Q: A phenylalanine on one of the target's helices sits surrounded by greasy side chains from a minibinder. The target is O-acetyl-ADP-ribose deacetylase from Clostridium, possibly just one domain of it.

Target sequence: MTKFEILLDDITKIKFDAIINAANTSLLGGGGVDGAIHKACGNKLLEECRTLNGCLTGKAKLTKSYNLVERGVYWVIHTVGPIYRNSGSEEKYLRNAYRSVLDIAVNYSDYYTKQINEYINKNLYLFNTNKFNENKQKEFFIKDCKNYIEEHPIKTIAFPSISTGAYSYPVREACNIALDEILTFIEKSPDIFNEIAIVCIDEKIYTTFKALYEEKL

Starting binder: MDLTDEEIAKRLYQLRLFVVLFVDSPDDGEDAKELKKFFINFFKHLLSMAKEEKVKREARKMIREVEAK

The two are predicted to dock like this:
């Protein structure tokens, strides 16, 4: 039975198996929660993000958490919400961002395995010399990936408020979309996660989430 | 044979995840030791061909990260 919470806290300082980063399309860091997560994870996060070749709006990608392992956070799911321009399409992209995150969180094992295999297969030839054994290196990295996945199951996840910072999505509308997507997921799949949280650093956003959640009860 | 700085930078960029995964791995067995030696030698070779200081710094960073494991 999934526990749902709305917290006023710093997402980089609480314990969840995976945290969600409100990223930009480059995945190379920014301000706000994105900057805080990159700072907390350290430079290795940026190095992994560089290999992902960005992320489209409404999509998501998965990385390790690096320095945040010390806090019991093992994964970061990076998603890109829409910039709000009142064009009519932003709701679809924001819903897709939450859905992409949830899909990755459910399927993290297969997703990360596929992502690492694709990286290995695409790039291993760059080491090619007459003396290099590609199969041994591939086996090493696949085994390492498998061990990390097996040791760090995702049972708890924490979301920030996506698109409500510099991307200027109207707060009440964005909060409604987040609640709709997360609560619908919990209703359909109540036994996958032990806990899902929305973690807000901003008090106005927090109180908006709380008020809207009370309306849905 | 000889790579331009642009080609060296591309290889360094494309191989970043291998270095990160290796450095972060707890494995210290014989396969890991062989891989460590290979990475160090490969990146030293790239460093020896590099001309721009920016590219040299990136190659040195990768060597240091592997050596620290």
């Amino acid at each position: 039975m999934t526990k749902f919470e709305i917290l006023l806290d710093d997402i980089t300082k609480i314990k969840f198996d995976a945290i969600i980063n409100a990223a930009n399309t480059s995945l190379l860091g920014g301000g706000g929660v994105d900057g805080a997560i990159h700072k907390a994870c350290g430079n290795k996060l940026l190095e992994e993000c560089r290999t992902l070749n960005g992320c489209l709006t409404g999509k998501a990608k998965l990385t390790k958490s690096y320095n945040l392992v010390e806090r019991g956070v093992y994964w970061v799911i990076h998603t890109v919400g829409p910039i709000y321009r009142n064009s009519g399409s932003e709701e679809k992209y924001l819903r897709n961002a939450y859905r992409s995150v949830l899909d990755i969180a459910v399927n993290y094992s297969d997703y990360y395995t596929k992502q690492i295999n694709e990286y290995i297969n695409k790039n291993l030839y760059l080491f090619n010399t007459n003396k290099f054994n590609e199969n041994k290196q591939k086996e090493f990295f696949i085994k390492d990936c498998k061990n990390y996945i097996e040791e760090h199951p995702i049972k708890t996840i924490a979301f920030p408020s996506i698109s409500t910072g510099a991307y200027s999505y109207p707060v009440r509308e964005a909060c409604n979309i987040a609640l709709d997507e997360i609560l619908t997921f919990i209703e359909k799949s109540p036994d996958i996660f032990n806990e899902i949280a929305i973690v807000c650093i901003d008090e106005k956003i927090y109180t908006t989430f709380k008020a809207l959640y009370e309306e849905k009860l | 044979m000889d790579l331009t700085d642009e080609e060296i930078a591309k290889r360094l960029y494309q191989l970043r995840l291998f270095v990160v995964l290796f450095v972060d791995s707890p494995d210290d067995g014989e396969d890991a030791k062989e891989l460590k030696k290979f990475f160090i030698n490969f990146f030293k070779h790239l460093l020896s061909m590099a001309k721009e200081e920016k590219v040299k710094r990136e190659a040195r960073k990768m060597i240091r990260e592997v050596e620290a494991k």

How do they meet?

A: That phenylalanine is F127, and the binder's first two helices cover it and the surface nearby. All structures and effects on binding here are a prediction model's estimates, not measurements.

Q: Every replacement is in the binder. What does R16G/F18G/F22R do? R16 forms a salt bridge with target E47, F18 nestles among target Y119, I120, N123, L124, F127 and F141, and F22 meets target F140 and F141.

A: It is predicted to impair binding severely, and no reliable arrangement emerges. Losing two rings and a charge pair probably strips too much away, though their shares cannot be separated.

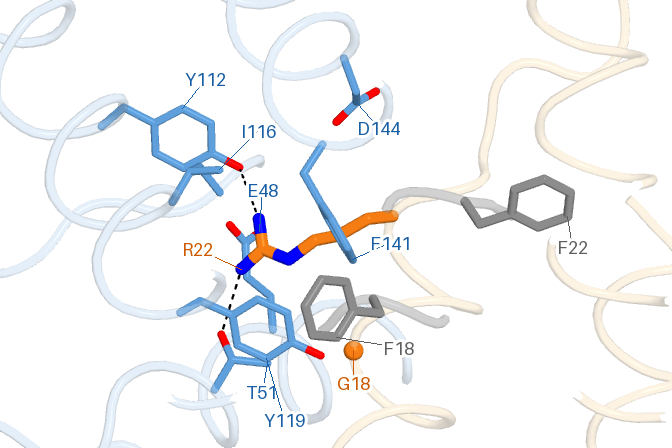
F18G and F22R near target Y119, F141 and D144, with old side chains gray, new ones orange and target residues blue. These views use one predicted model apiece and draw its polar contacts as dashes; the text follows the consensus of the predictions, so the two can differ.

Q: And R16Y/A32V/F38M? Besides R16's bridge, this involves A32, against target F140, and F38, against target F127 and F132.

A: It is far inferior to the start by the score. The binder shifts, Y16 and V32 make no lasting contact, and M38 keeps only F127. Any of these changes could be responsible.

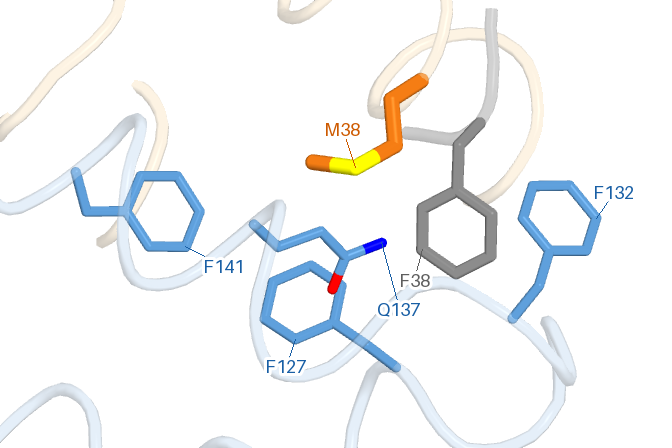
F38M with target F127, F132, Q137 and F141.

Q: What about R16H alone, at the bridge to target E47?

A: The replacement is predicted to impair binding. H16 still touches E47, but the salt bridge disappears. Histidine is shorter and mostly uncharged, which suggests that arginine's reach and charge matter here.

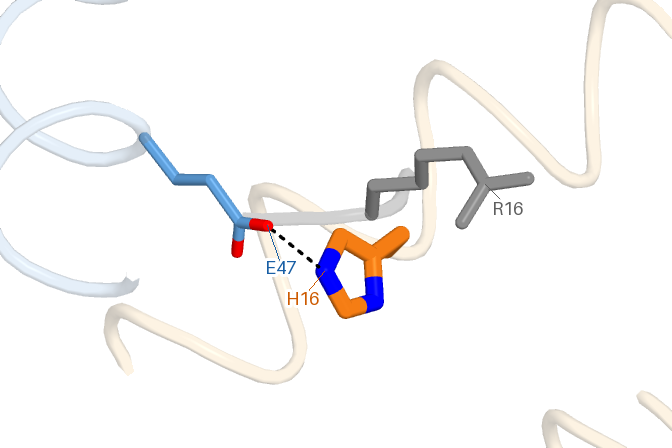
R16H beside target E47, with the old binder overlaid on the new pose.

Q: How does R16I/L21P/D31W fare? R16 pairs with target E47, L21 rests on target F141, and D31 pairs with target K136.

A: By the score it is greatly inferior, and the model cannot place the binder with confidence. Both charge pairs are removed, and proline may disrupt the first helix.

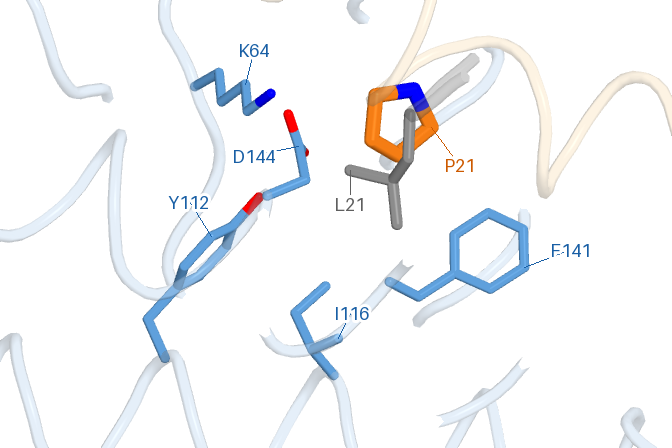
L21P near target K64, I116 and F141.

Q: What happens with Y13L? Y13 lies against target R50 and hydrogen-bonds to its backbone.

A: This is predicted to impair binding relative to the start. L13 has no persistent partner, and the binder moves, losing its hydrogen bond from Q14 to target Y119. Tyrosine's length and hydroxyl may help position this helix.

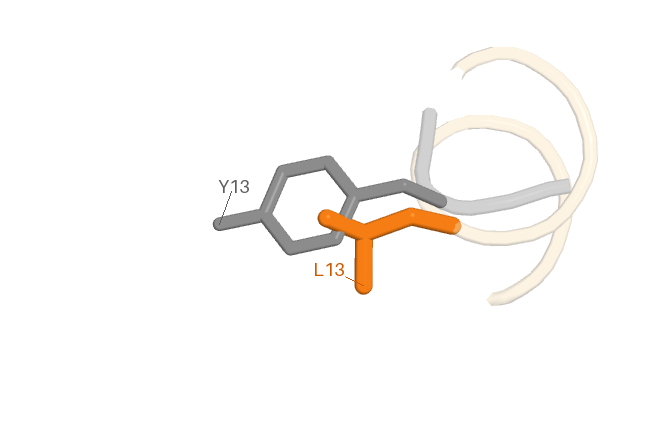
Y13L, with the old binder overlaid on the new pose and no target residue near enough to draw.

Q: What does D31L do to a position that pairs with target K136?

A: Predicted binding is essentially unchanged, so the start remains the best design so far. In a shifted pose, L31 meets target F140, K143 and D144. This packing may make up for the lost salt bridge.

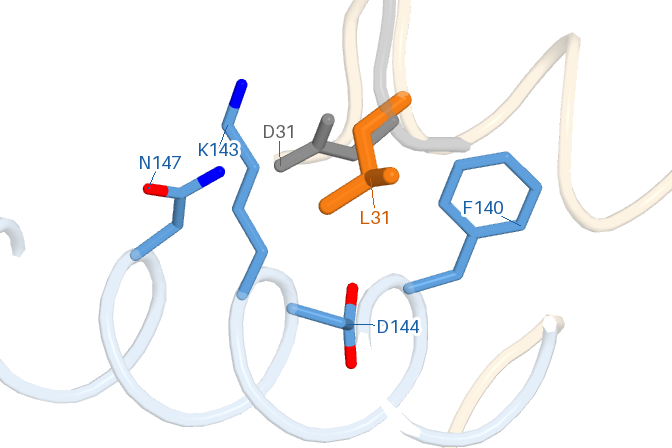
D31L with target F140, K143 and D144, the old binder overlaid on the new pose.

Q: What of L17K/E34Q/F38Y? L17 touches target E48, T51 and Y119, E34 pairs with target K136, and F38 lies on target F127 and F132.

A: The design is inferior by the score. K17 reaches target R50 and T51, Q34 lets go, and Y38 adds a hydrogen bond to target Q137. The binder slides and loses R16's bridge. Lysine may sit poorly beside the positive R50, but it is not isolated here.

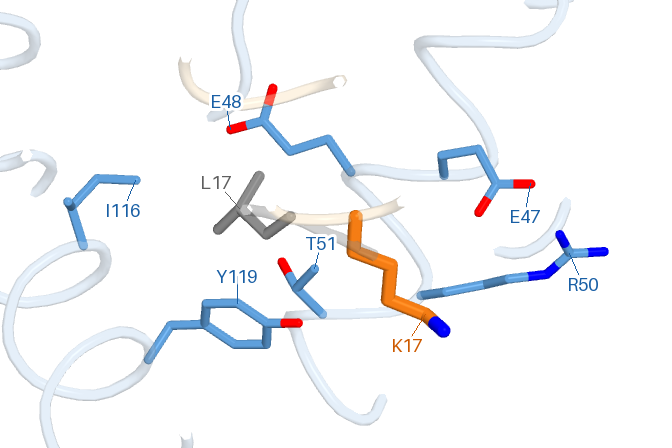
L17K among target E48, R50, T51 and Y119.

Q: And L17H by itself? L17 also hydrogen-bonds to target Y119 through its backbone.

A: It is predicted to impair binding. H17 gains a hydrogen bond to target E47 and keeps T51, but leaves Y119 as the pose changes. Both polar replacements lose Y119, so a nonpolar side chain probably seats the helix better.

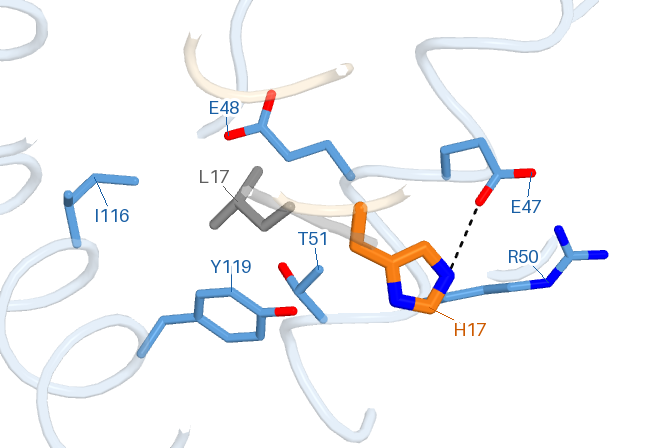
L17H among target E47, T51 and Y119.

Q: What if D31Y puts a ring in place of the partner of target K136?

A: It is about level with the start by the score and is not kept. The binder shifts, and Y31 lies against target F140 and K143. As with leucine, packing seems a fair trade for the charge pair.

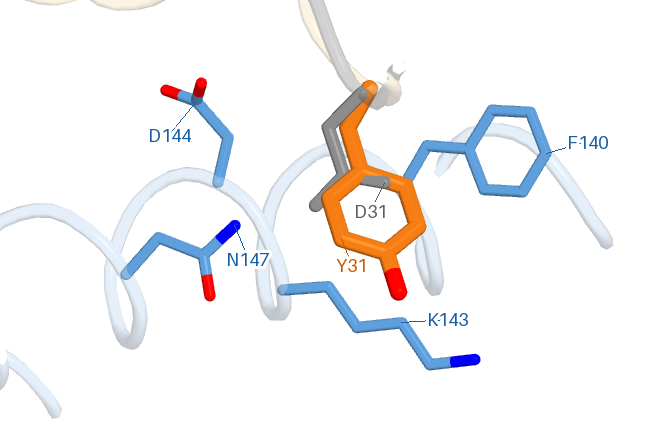
D31Y with target F140 and K143, the old binder overlaid on the new pose.

Q: How about R16Y/D31E/F38A, which alters the partners of target E47 and K136 and the ring on target F127 and F132?

A: It is predicted to impair binding heavily, with no dependable pose. E31 retains its charge, so the missing arginine and the much smaller A38 are likelier causes.

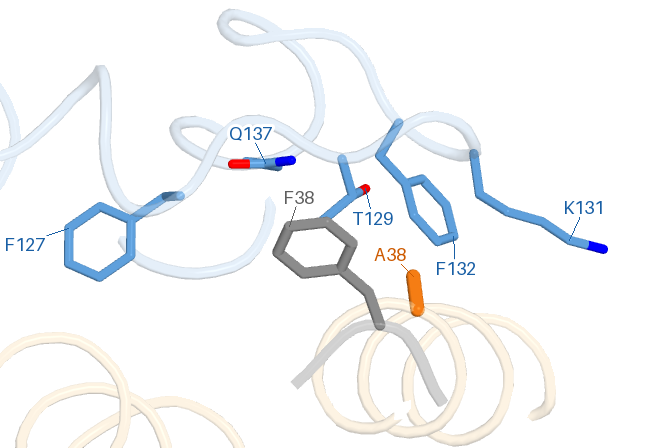
F38A near target F127, F132 and Q137.

Q: What does F18W do in the pocket lined by target Y119, I120, N123, L124, F127 and F141?

A: It is far superior by the score and becomes the best design so far. W18 retains all those neighbors and adds a backbone hydrogen bond to Y119. The larger ring may fill the pocket more fully or seat the helix better.

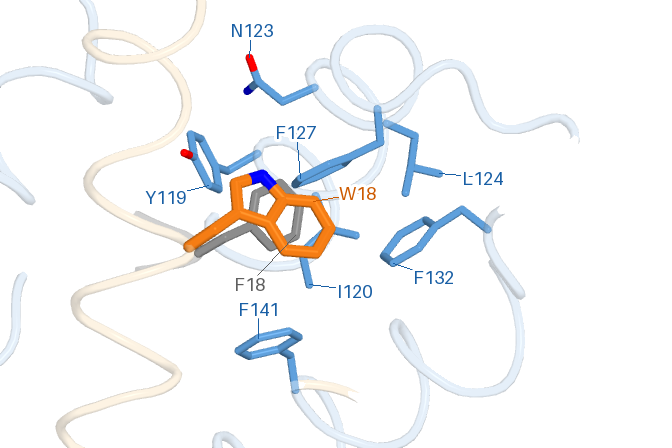
F18W among target Y119, I120, N123, L124, F127 and F141.

Q: With W18 carried forward, what about F38L? F38 now rests on target F127.

A: Predicted binding hardly moves, and F38 stays. L38 touches target F132 instead, suggesting that another sizable hydrophobic side chain can serve here.

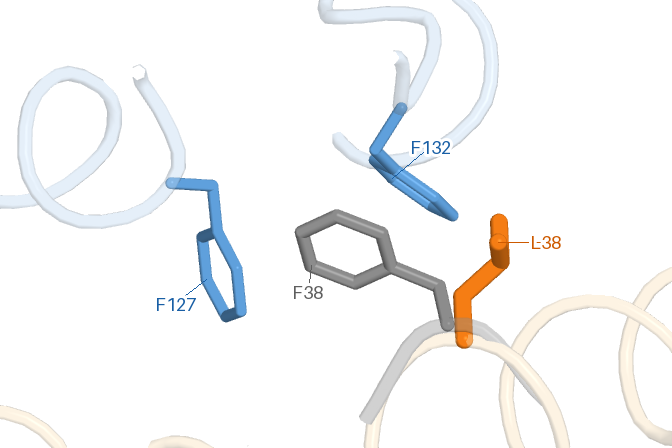
F38L with target F127 and F132.

Q: And F39M, where F39 contacts target F127 and F141?

A: It is predicted to improve binding, so M39 joins W18 in the best design so far. M39 itself has no stable target contact, but Q14 gains a hydrogen bond to target N123, and W18 gains one to target Q137. Flexible methionine may give its neighbors room to settle.

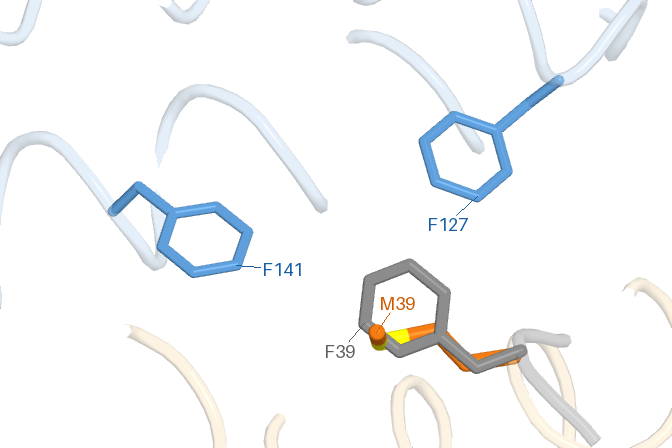
F39M near target F127 and F141.

Q: What does F38H do? In this design F38 touches target F127, T129 and Q137.

A: The result is inferior by the score. H38 hydrogen-bonds to Q137 but gives up the packing, and Q14 loses its bond to target N123. Since leucine is tolerated, the likely cost is lost hydrophobic contact.

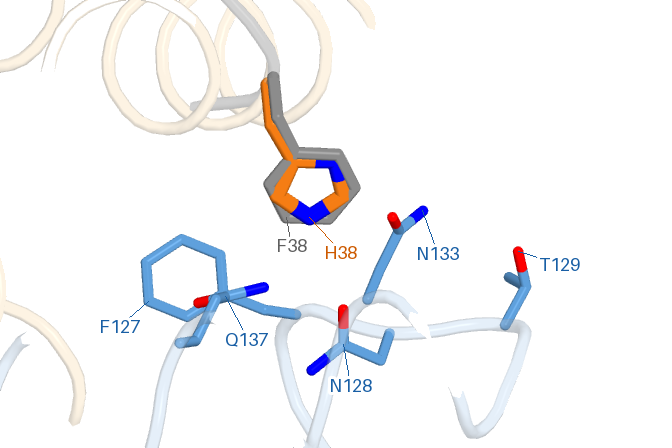
F38H with target F127, T129 and Q137.

Q: What comes of Q14W/L15Y/P26K? Q14 bonds to target Y119 and N123 and touches L126, L15 lies on target L126 and F127, and P26 just grazes target D144.

A: It is predicted to impair binding substantially. K26 gains a salt bridge to target E151, but W14 and Y15 both leave L126, and W18 loses target I120 and N123. The bulkier rings may crowd the helix out of position, though no single replacement can be blamed.

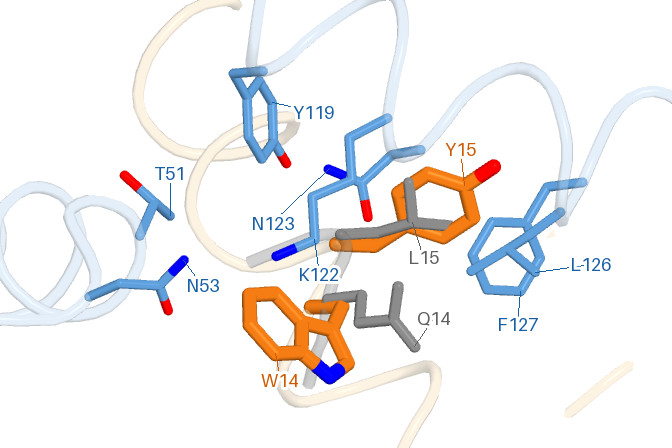
Q14W and L15Y near target Y119, N123, L126 and F127.

Q: And D2N/Q14H/W18F? D2 has no regular partner, Q14 meets target Y119, N123 and L126, and W18 fills the pocket and bonds to target Q137.

A: This design is superior by the score, and all its replacements are kept. N2 remains free, H14 holds Y119 and L126, and F18 keeps the pocket and the backbone bond to Y119 while losing Q137. L17 bonds to Y119 again, and M39 now reaches target F127 and F141. The credit cannot be divided, but tryptophan appears unnecessary in this setting.

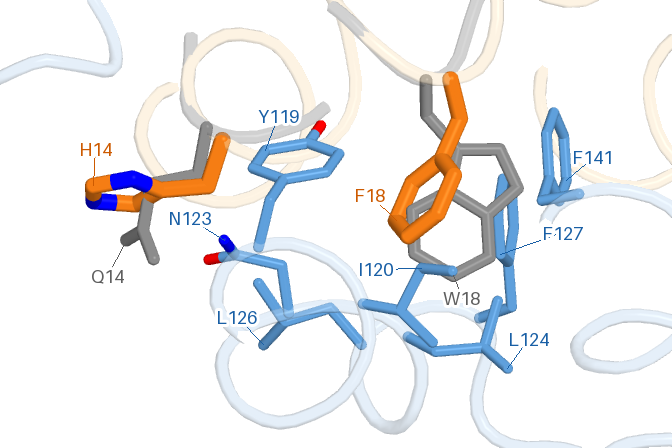
W18F and Q14H with target Y119, N123, L126, F127 and F141.

Q: Which design is best overall?

A: That one. It differs from the start by D2N/Q14H/F39M, is far superior to it by the score, and has a confidently predicted interface.

Final binder: MNLTDEEIAKRLYHLRLFVVLFVDSPDDGEDAKELKKFMINFFKHLLSMAKEEKVKREARKMIREVEAK

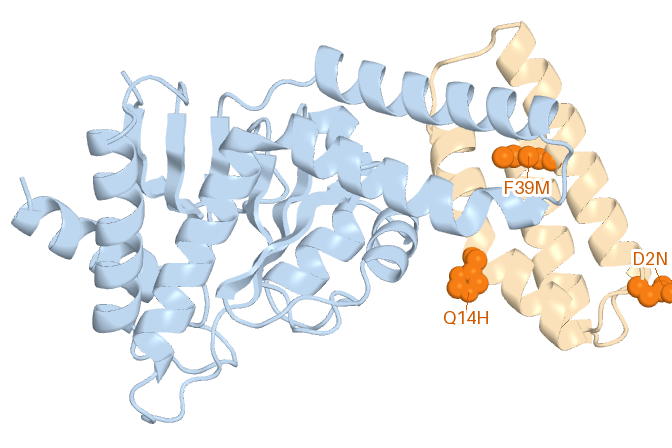
The final complex, target pale blue and binder pale orange, with side chains that differ from the start as orange spheres.

Q: So what does this target want from a binder?

A: The predictions favor an aromatic ring at binder position 18, phenylalanine or tryptophan, in the pocket between target Y119, F127 and F141. Around it, binder L15, L21, F22, L35 and F42 cover the hydrophobic surface from target L126 to F141, though none is tested alone. Position 38 suits phenylalanine or leucine, and methionine is favored at 39, at least beside W18.

On the first helix, the predictions favor arginine at 16 for target E47, leucine at 17, and backbone hydrogen bonds from 14, 17 and 18 to target Y119. Tyrosine beats leucine at 13 in the starting design, while position 31 accepts aspartate, leucine or tyrosine.

They disfavor losing R16, putting polar side chains at 17 and using histidine at 38. Glycine or proline in the first helix and bulky rings at both 14 and 15 also look risky, although that evidence comes only from combined replacements.